# Antibody mutations against a DUF6915 family protein

The site on this bacterial DUF6915 family protein posed a mixed chemical problem: strands with exposed backbone and hydrophobic side chains lay among acidic, basic and uncharged polar residues. A binder had to cover the nonpolar parts without leaving the polar groups short of partners.

Target sequence: MHTFKHAVSSAKRFGGNPQDYQEIHNWFDASKEFFADFRHRALRHHSQGIFEAERIFGITIINSEGKDVPVRYIGEQHVREDCGGFIPTVSDWLRHIRREHWMSKGYEL

Starting antibody Fv: VH: EVQLQESGTELVKPGASVKISCKASGYTYTKDLVHWVKQRPEQGLEWIGYINRETGETKYNEKFKVKATLTADQSSSTAYMQLNSLTSEDSAVYFCKRAVIGYGNLEYWGQGTTLTVSS VL: DIELTQSPSSLSASLGGKVTITCKASQDIDNYLGWYQHKPGKGPRLLIHYASLLAPGIPSRFRGSGSGRDYSFSISNLEGGDIATYYCLQTEDGGTFGGGTKLEIK

Structure prediction before any mutation:
């Protein structure tokens, strides 16, 4: 989903204007600069990415209606809209990663 | 450092109008809401309304819808409240508050404007 | 318009004690409620936002809670600097202040 469509969706849900939410949605999809396909979402589309959004933007933001909207709810909305209604963990994204010999240096047992 | 400078002390006669200002300095945000709040000792705090400084959109407490007019000047980082048809009930301290849109804990208060309406 | 009924209108308490103030809304305000401290000669000070979140620099002895229509605010380990009037403010629809609570410390 395009970031502006996420921002419009946030405004419908929480009030205010799409521009109030645009920077948060841009942040979730900024990894598109590294990957041309859906795999870029493994970098930020998960529960840890939502917590990182709180660290970057604050626990809440004030929208153009003066409401103090939780950033977690905005992040959950973005991730659910892109991930079929689910919020994966980092482990969910890594679950099927194929083990390669270089991955486990320092973790041999 | 962000500072909000309000008009200070205003002494006016009944029936007149007054325009109170709220100017920010040290402030780089272009998207904010400017709220206005009335304070009288026995009545506490009353919310008057806000203006979105970027869009000019306003929202008023119904009690103040006729009494107050909110405007803003984007180029000077200044917001205004005009109070019309002044009576002794309008004698109060008036605060401006700026709330930065997109930041949940960034709000700033002016020092207050003391308005005295007397003959 | 949304009304806020704040109780009590005044409190008297001892240093080191605890006080609790309540704020009841005329309708569900979905945690869009803040708590403010106001001292004479100064602008109001935000203590709690989104019903329960501490504003920056506010010590954890200030606490907010509640949901829906019913909200609570407390101050623990009262200090002389806590002498003030306290207000709730809803921002679900425009804004509305509660009637205020004047706190005195014996």

All structures and outcomes here were computed, and none was measured in an experiment. Numbering runs sequentially along each chain rather than by an antibody scheme. Each mutant was built from and compared with the best design so far, called the reference.

1. Heavy-chain G102Q and light-chain L53N were evaluated together, and the mutant was predicted to bind far more weakly than the reference. G102 in CDR-H3 had formed a backbone-to-backbone hydrogen bond with target I62, and L53 in CDR-L2 had rested against target I59. The mutant could not be placed reliably. Crowding at 102 or lost hydrophobic contact at 53 may have been responsible.

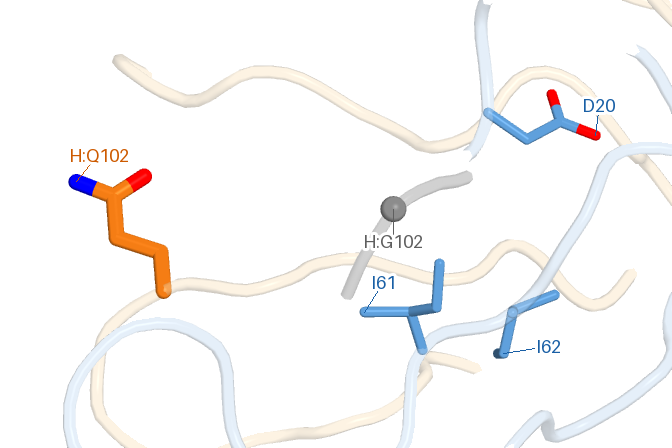
Heavy-chain G102Q overlaid on the reference pose near target D20, I61 and I62, with the old side chain gray, the new one orange and target residues blue. Throughout, dashed lines are the polar contacts of just the one model drawn; the text goes by what most predictions agree on, which may be fewer bonds.

2. Following heavy-chain L33S and Y103I and light-chain Y50R, modelled binding was weaker. In CDR-H1, S33 replaced packing against target S64 with a hydrogen bond to its backbone, while position 103 stayed peripheral. In CDR-L2, R50 kept target T60 and P70 and hydrogen-bonded to Y73, but lost the tyrosine's contacts with D68. New hydrogen bonds elsewhere did not compensate, and no single mutation could be blamed.

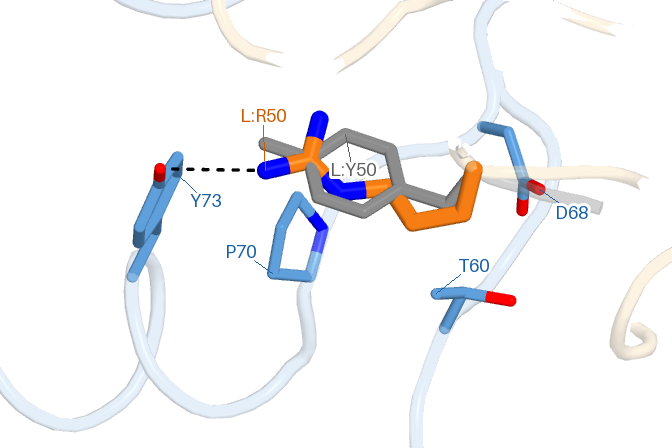
Light-chain Y50R with target T60, D68, P70 and Y73.

3. The heavy-chain G102L mutant was predicted to be much the weaker binder. No dependable pose emerged. Glycine had brought the loop backbone against target I62, and a bulky, branched side chain probably left no room for that approach.

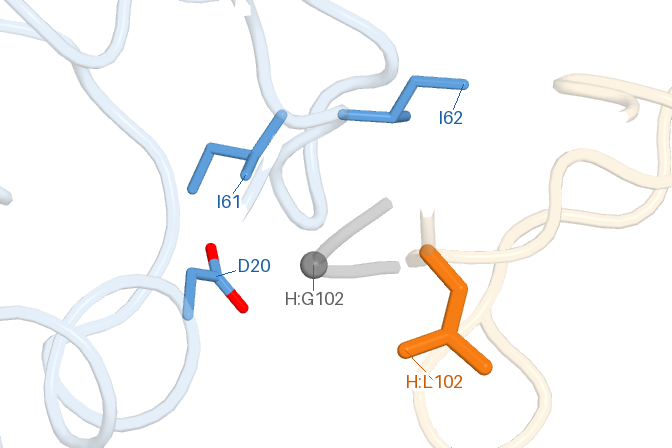
Heavy-chain G102L overlaid on the reference pose near target D20, I61 and I62.

4. Heavy-chain G104D was evaluated and gave weaker computed binding. This CDR-H3 position lost its backbone hydrogen bond with target T60, and aspartate found no lasting partner, suggesting that it disturbed the loop's fit along the strand.

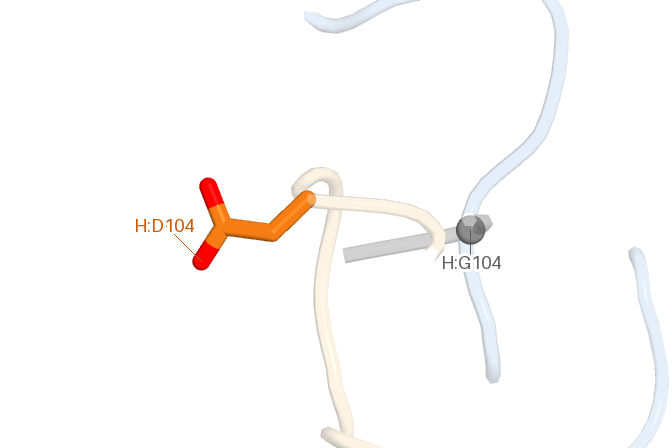
Heavy-chain G104D, with the reference overlaid on the mutant's pose.

5. Following heavy-chain L33Q, the antibody was expected to bind far more weakly. Leucine had lain against target S64, whereas the glutamine mutant had no trustworthy pose. Together with the serine in mutant 2, this suggested a preference for nonpolar packing here.

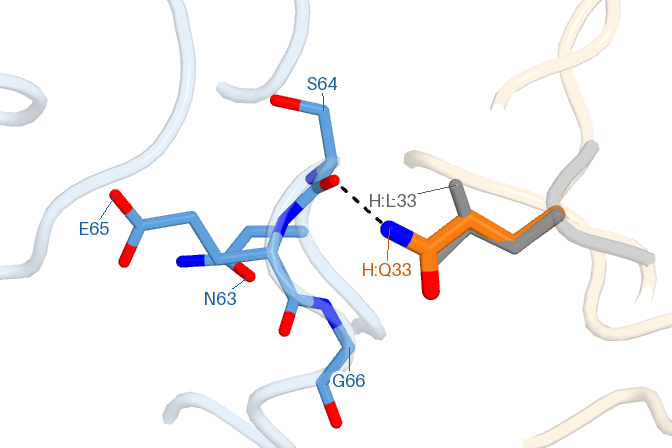
Heavy-chain L33Q with target N63, S64, E65 and G66.

6. The heavy-chain Y103E mutant was predicted to be neither stronger nor weaker than the reference, which was retained. Tyrosine had only grazed target T60, I61 and I62, and glutamate grazed I61, so the ring apparently contributed little.

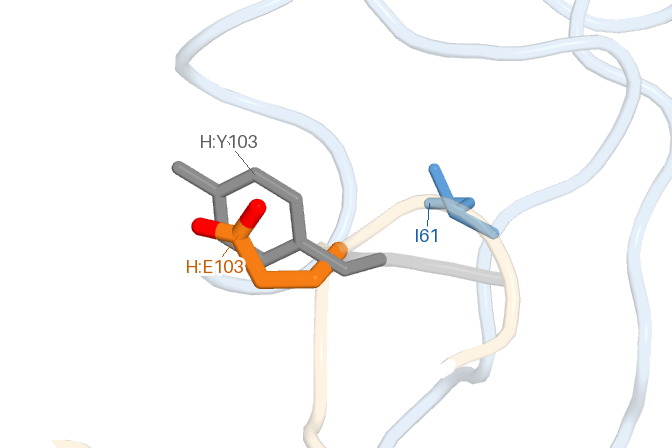
Heavy-chain Y103E with target I61.

7. Heavy-chain I101P was evaluated, and predicted binding fell sharply. Isoleucine in CDR-H3 had nestled against target D20, N63 and S64, but the mutant's placement was uncertain. Proline may have both removed that packing and distorted the backbone beside heavy-chain G102.

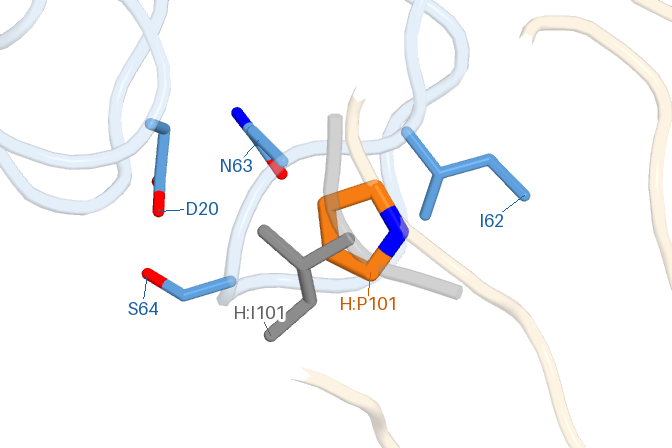
Heavy-chain I101P overlaid on the reference pose near target D20, I62, N63 and S64.

8. Following heavy-chain Y103Q, modelled binding was stronger, and this mutant became the reference. Like tyrosine, glutamine brushed target T60, I61 and I62, and it also just reached E23 and F57. A neutral amide may have suited the neighborhood of acidic E23 better than glutamate had, though such faint contacts did not clearly explain the gain.

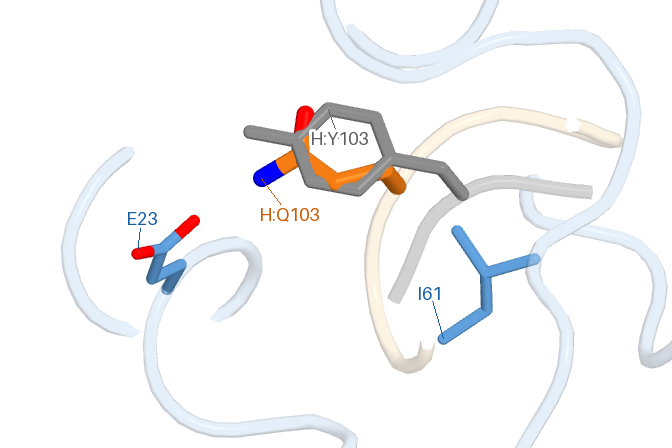
Heavy-chain Y103Q with target E23 and I61.

9. The mutant combining heavy-chain K31R, G102S and E107R was predicted to be the stronger binder, and all three mutations were carried forward. In CDR-H1, lysine had scarcely reached target Q19, whereas R31 lay against it and formed a salt bridge with D20. S102 kept the backbone bond with target I62 and added packing against D20 and a hydrogen bond to its backbone, apparently fitting where larger residues had not. In CDR-H3, previously unengaged position 107 now met target I62 and formed a salt bridge with D68, which lost its hydrogen bond to light-chain H49. The arginines plausibly complemented the target's acids, but individual contributions were not separated.

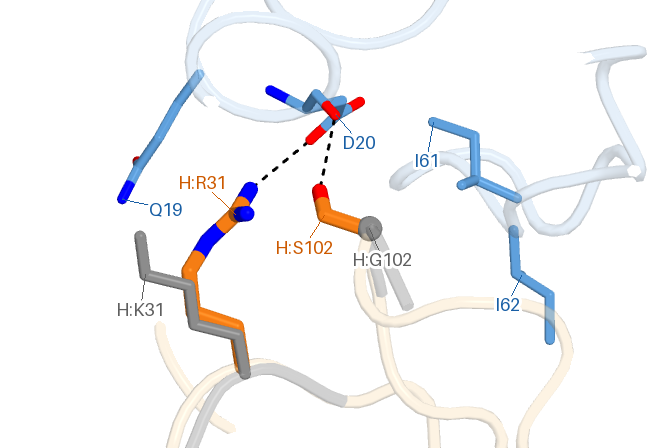
Heavy-chain G102S and K31R with target Q19, D20, I61 and I62.

10. Light-chain Y50E was evaluated and was computed to bind far more weakly than the reference. Tyrosine had by now settled against target P70 and Y73, and glutamate kept only P70. Heavy-chain Y50 also lost contact with target E65. Replacing a ring with a negative charge near target D68 was the likely cost.

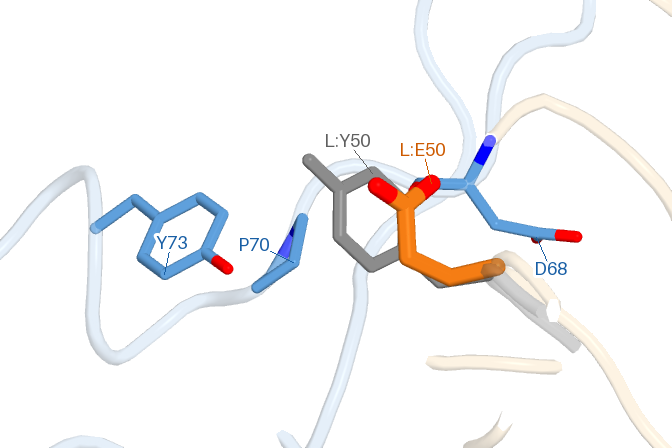
Light-chain Y50E with target D68, P70 and Y73.

11. Following light-chain D30K, predicted binding was stronger, and the mutation joined the reference. Neither residue at this CDR-L1 position held a steady target contact. Elsewhere, light-chain L53 gained packing against target P70, and light-chain E92 a backbone hydrogen bond with target K67. Longer-range attraction to the acidic site was possible, but no direct contact explained the result.

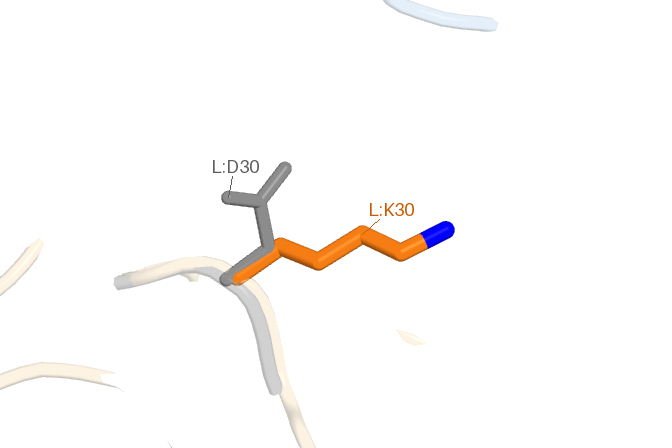
Close-up of light-chain D30K.

12. The light-chain L54S mutant was modelled as about equal in strength to the reference and was not kept. Leucine in CDR-L2 had made no persistent contact and serine only skimmed target I59, as expected for a peripheral position.

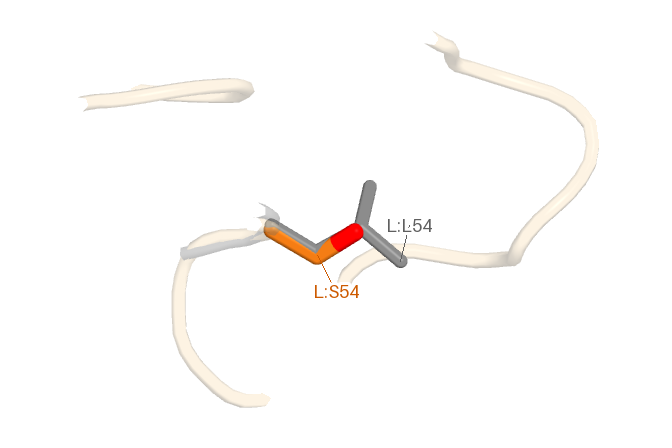
Close-up of light-chain L54S.

13. Heavy-chain L106I was evaluated and was predicted to bind about as strongly as the reference, which stayed unchanged. Both isomers made only glancing contact from CDR-H3 with target I62. A backbone hydrogen bond between heavy-chain G104 and target F57 disappeared without evident cost.

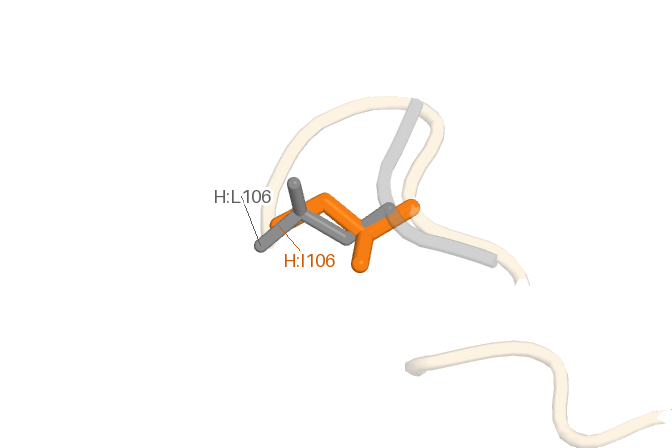
Close-up of heavy-chain L106I.

14. Following heavy-chain G104Y and light-chain H49Y and T91Y, computed binding was far weaker. Y104 lost glycine's bond with target F57 and found no stable replacement. Framework Y49 stayed against target D68 but gave up histidine's hydrogen bond and packing with T60. In CDR-L3, Y91 turned marginal contacts into packing against target K67 and D68 and a hydrogen bond to D68. However, heavy-chain I101 and S102 lost interactions with target D20, so the added rings together may have displaced CDR-H3.

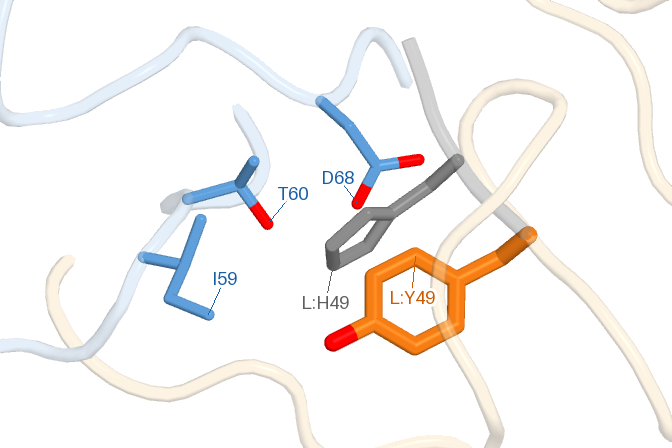
Light-chain H49Y with target I59, T60 and D68.

15. The mutant with heavy-chain A99E and G104Y was predicted to be the stronger binder and became the reference. E99 in CDR-H3 rested against target I62, as alanine had. Y104 exchanged the bond with target F57 for packing along G58, I59 and T60. Heavy-chain Q103 traded a hydrogen bond to target E23 for a backbone bond with I62, and heavy-chain L33 reached target E65, although heavy-chain N105 lost its bond to target T60. The contrast with mutant 14 suggested that tyrosine's fit depended on its neighbors, but neither mutation was tested alone.

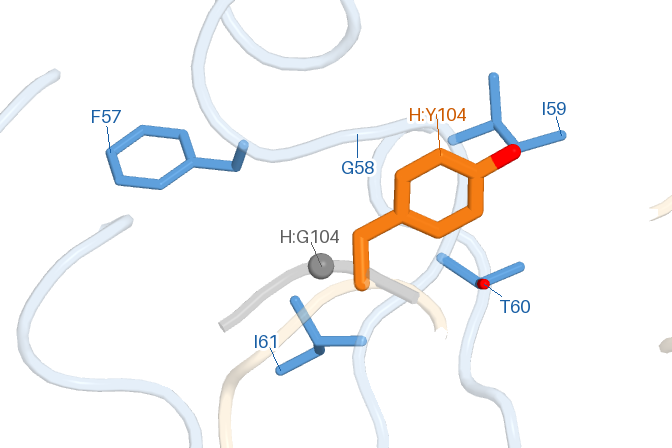
Heavy-chain G104Y with target F57, G58, I59, T60 and I61.

16. Heavy-chain R31D and L106A were evaluated with light-chain L53V, and the mutant was expected to bind more weakly. D31 lost arginine's contact with target Q19 and its salt bridge with D20, while A106 still grazed target I62 and V53 still met target I59. Charge reversal was the likeliest cause, though it was not isolated.

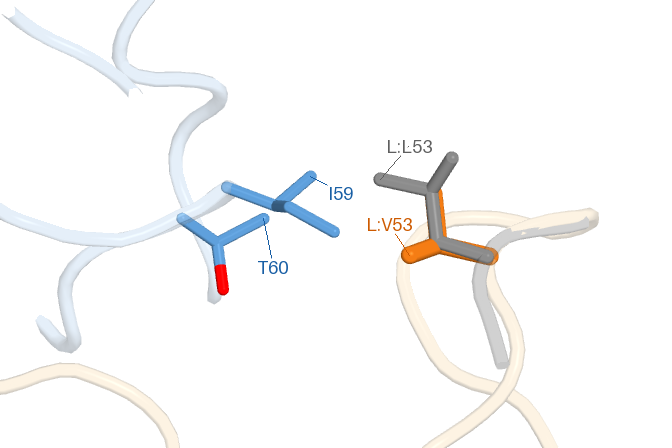
Light-chain L53V with target I59 and T60.

The best design overall was mutant 15, carrying heavy-chain K31R, A99E, G102S, Y103Q, G104Y and E107R and light-chain D30K. It had a confidently modelled interface and was predicted to bind far more strongly than the starting antibody.

Final sequence: VH: EVQLQESGTELVKPGASVKISCKASGYTYTRDLVHWVKQRPEQGLEWIGYINRETGETKYNEKFKVKATLTADQSSSTAYMQLNSLTSEDSAVYFCKREVISQYNLRYWGQGTTLTVSS VL: DIELTQSPSSLSASLGGKVTITCKASQDIKNYLGWYQHKPGKGPRLLIHYASLLAPGIPSRFRGSGSGRDYSFSISNLEGGDIATYYCLQTEDGGTFGGGTKLEIK

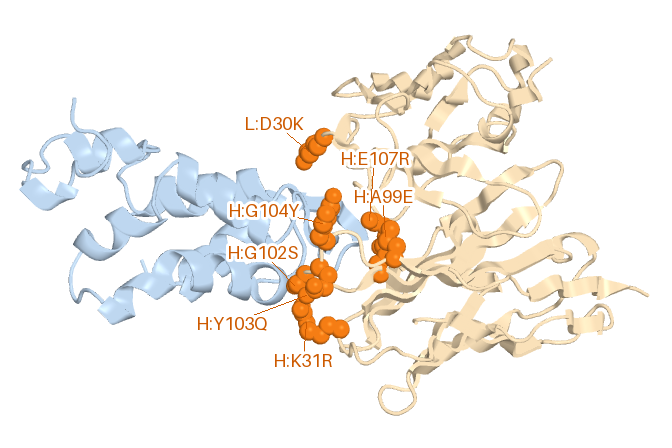
The final complex, with the target pale blue, the antibody pale orange and side chains that differ from the start as orange spheres.

The predictions favored a CDR-H3 that paired its backbone with target I62, using isoleucine at heavy-chain 101, a small residue such as serine at 102 and glutamine at 103. Within combined mutations, they favored arginines at heavy-chain 31 and 107 facing target D20 and D68, and heavy-chain Y104 along target G58 to T60, accompanied by heavy-chain E99. Around this core, the preferred design kept nonpolar heavy-chain L33 against target S64, aromatic light-chain Y50 against target P70 and Y73, light-chain H49 bonded to target T60 and light-chain E92 paired with target K67. Lysine was preferred to aspartate at light-chain 30.

The predictions argued against bulk at heavy-chain 102, proline at 101, polar residues at 33 and aspartate at 104 and probably 31. They also disfavored glutamate at light-chain 50, and tyrosines introduced together at light-chain 49 and 91 and heavy-chain 104.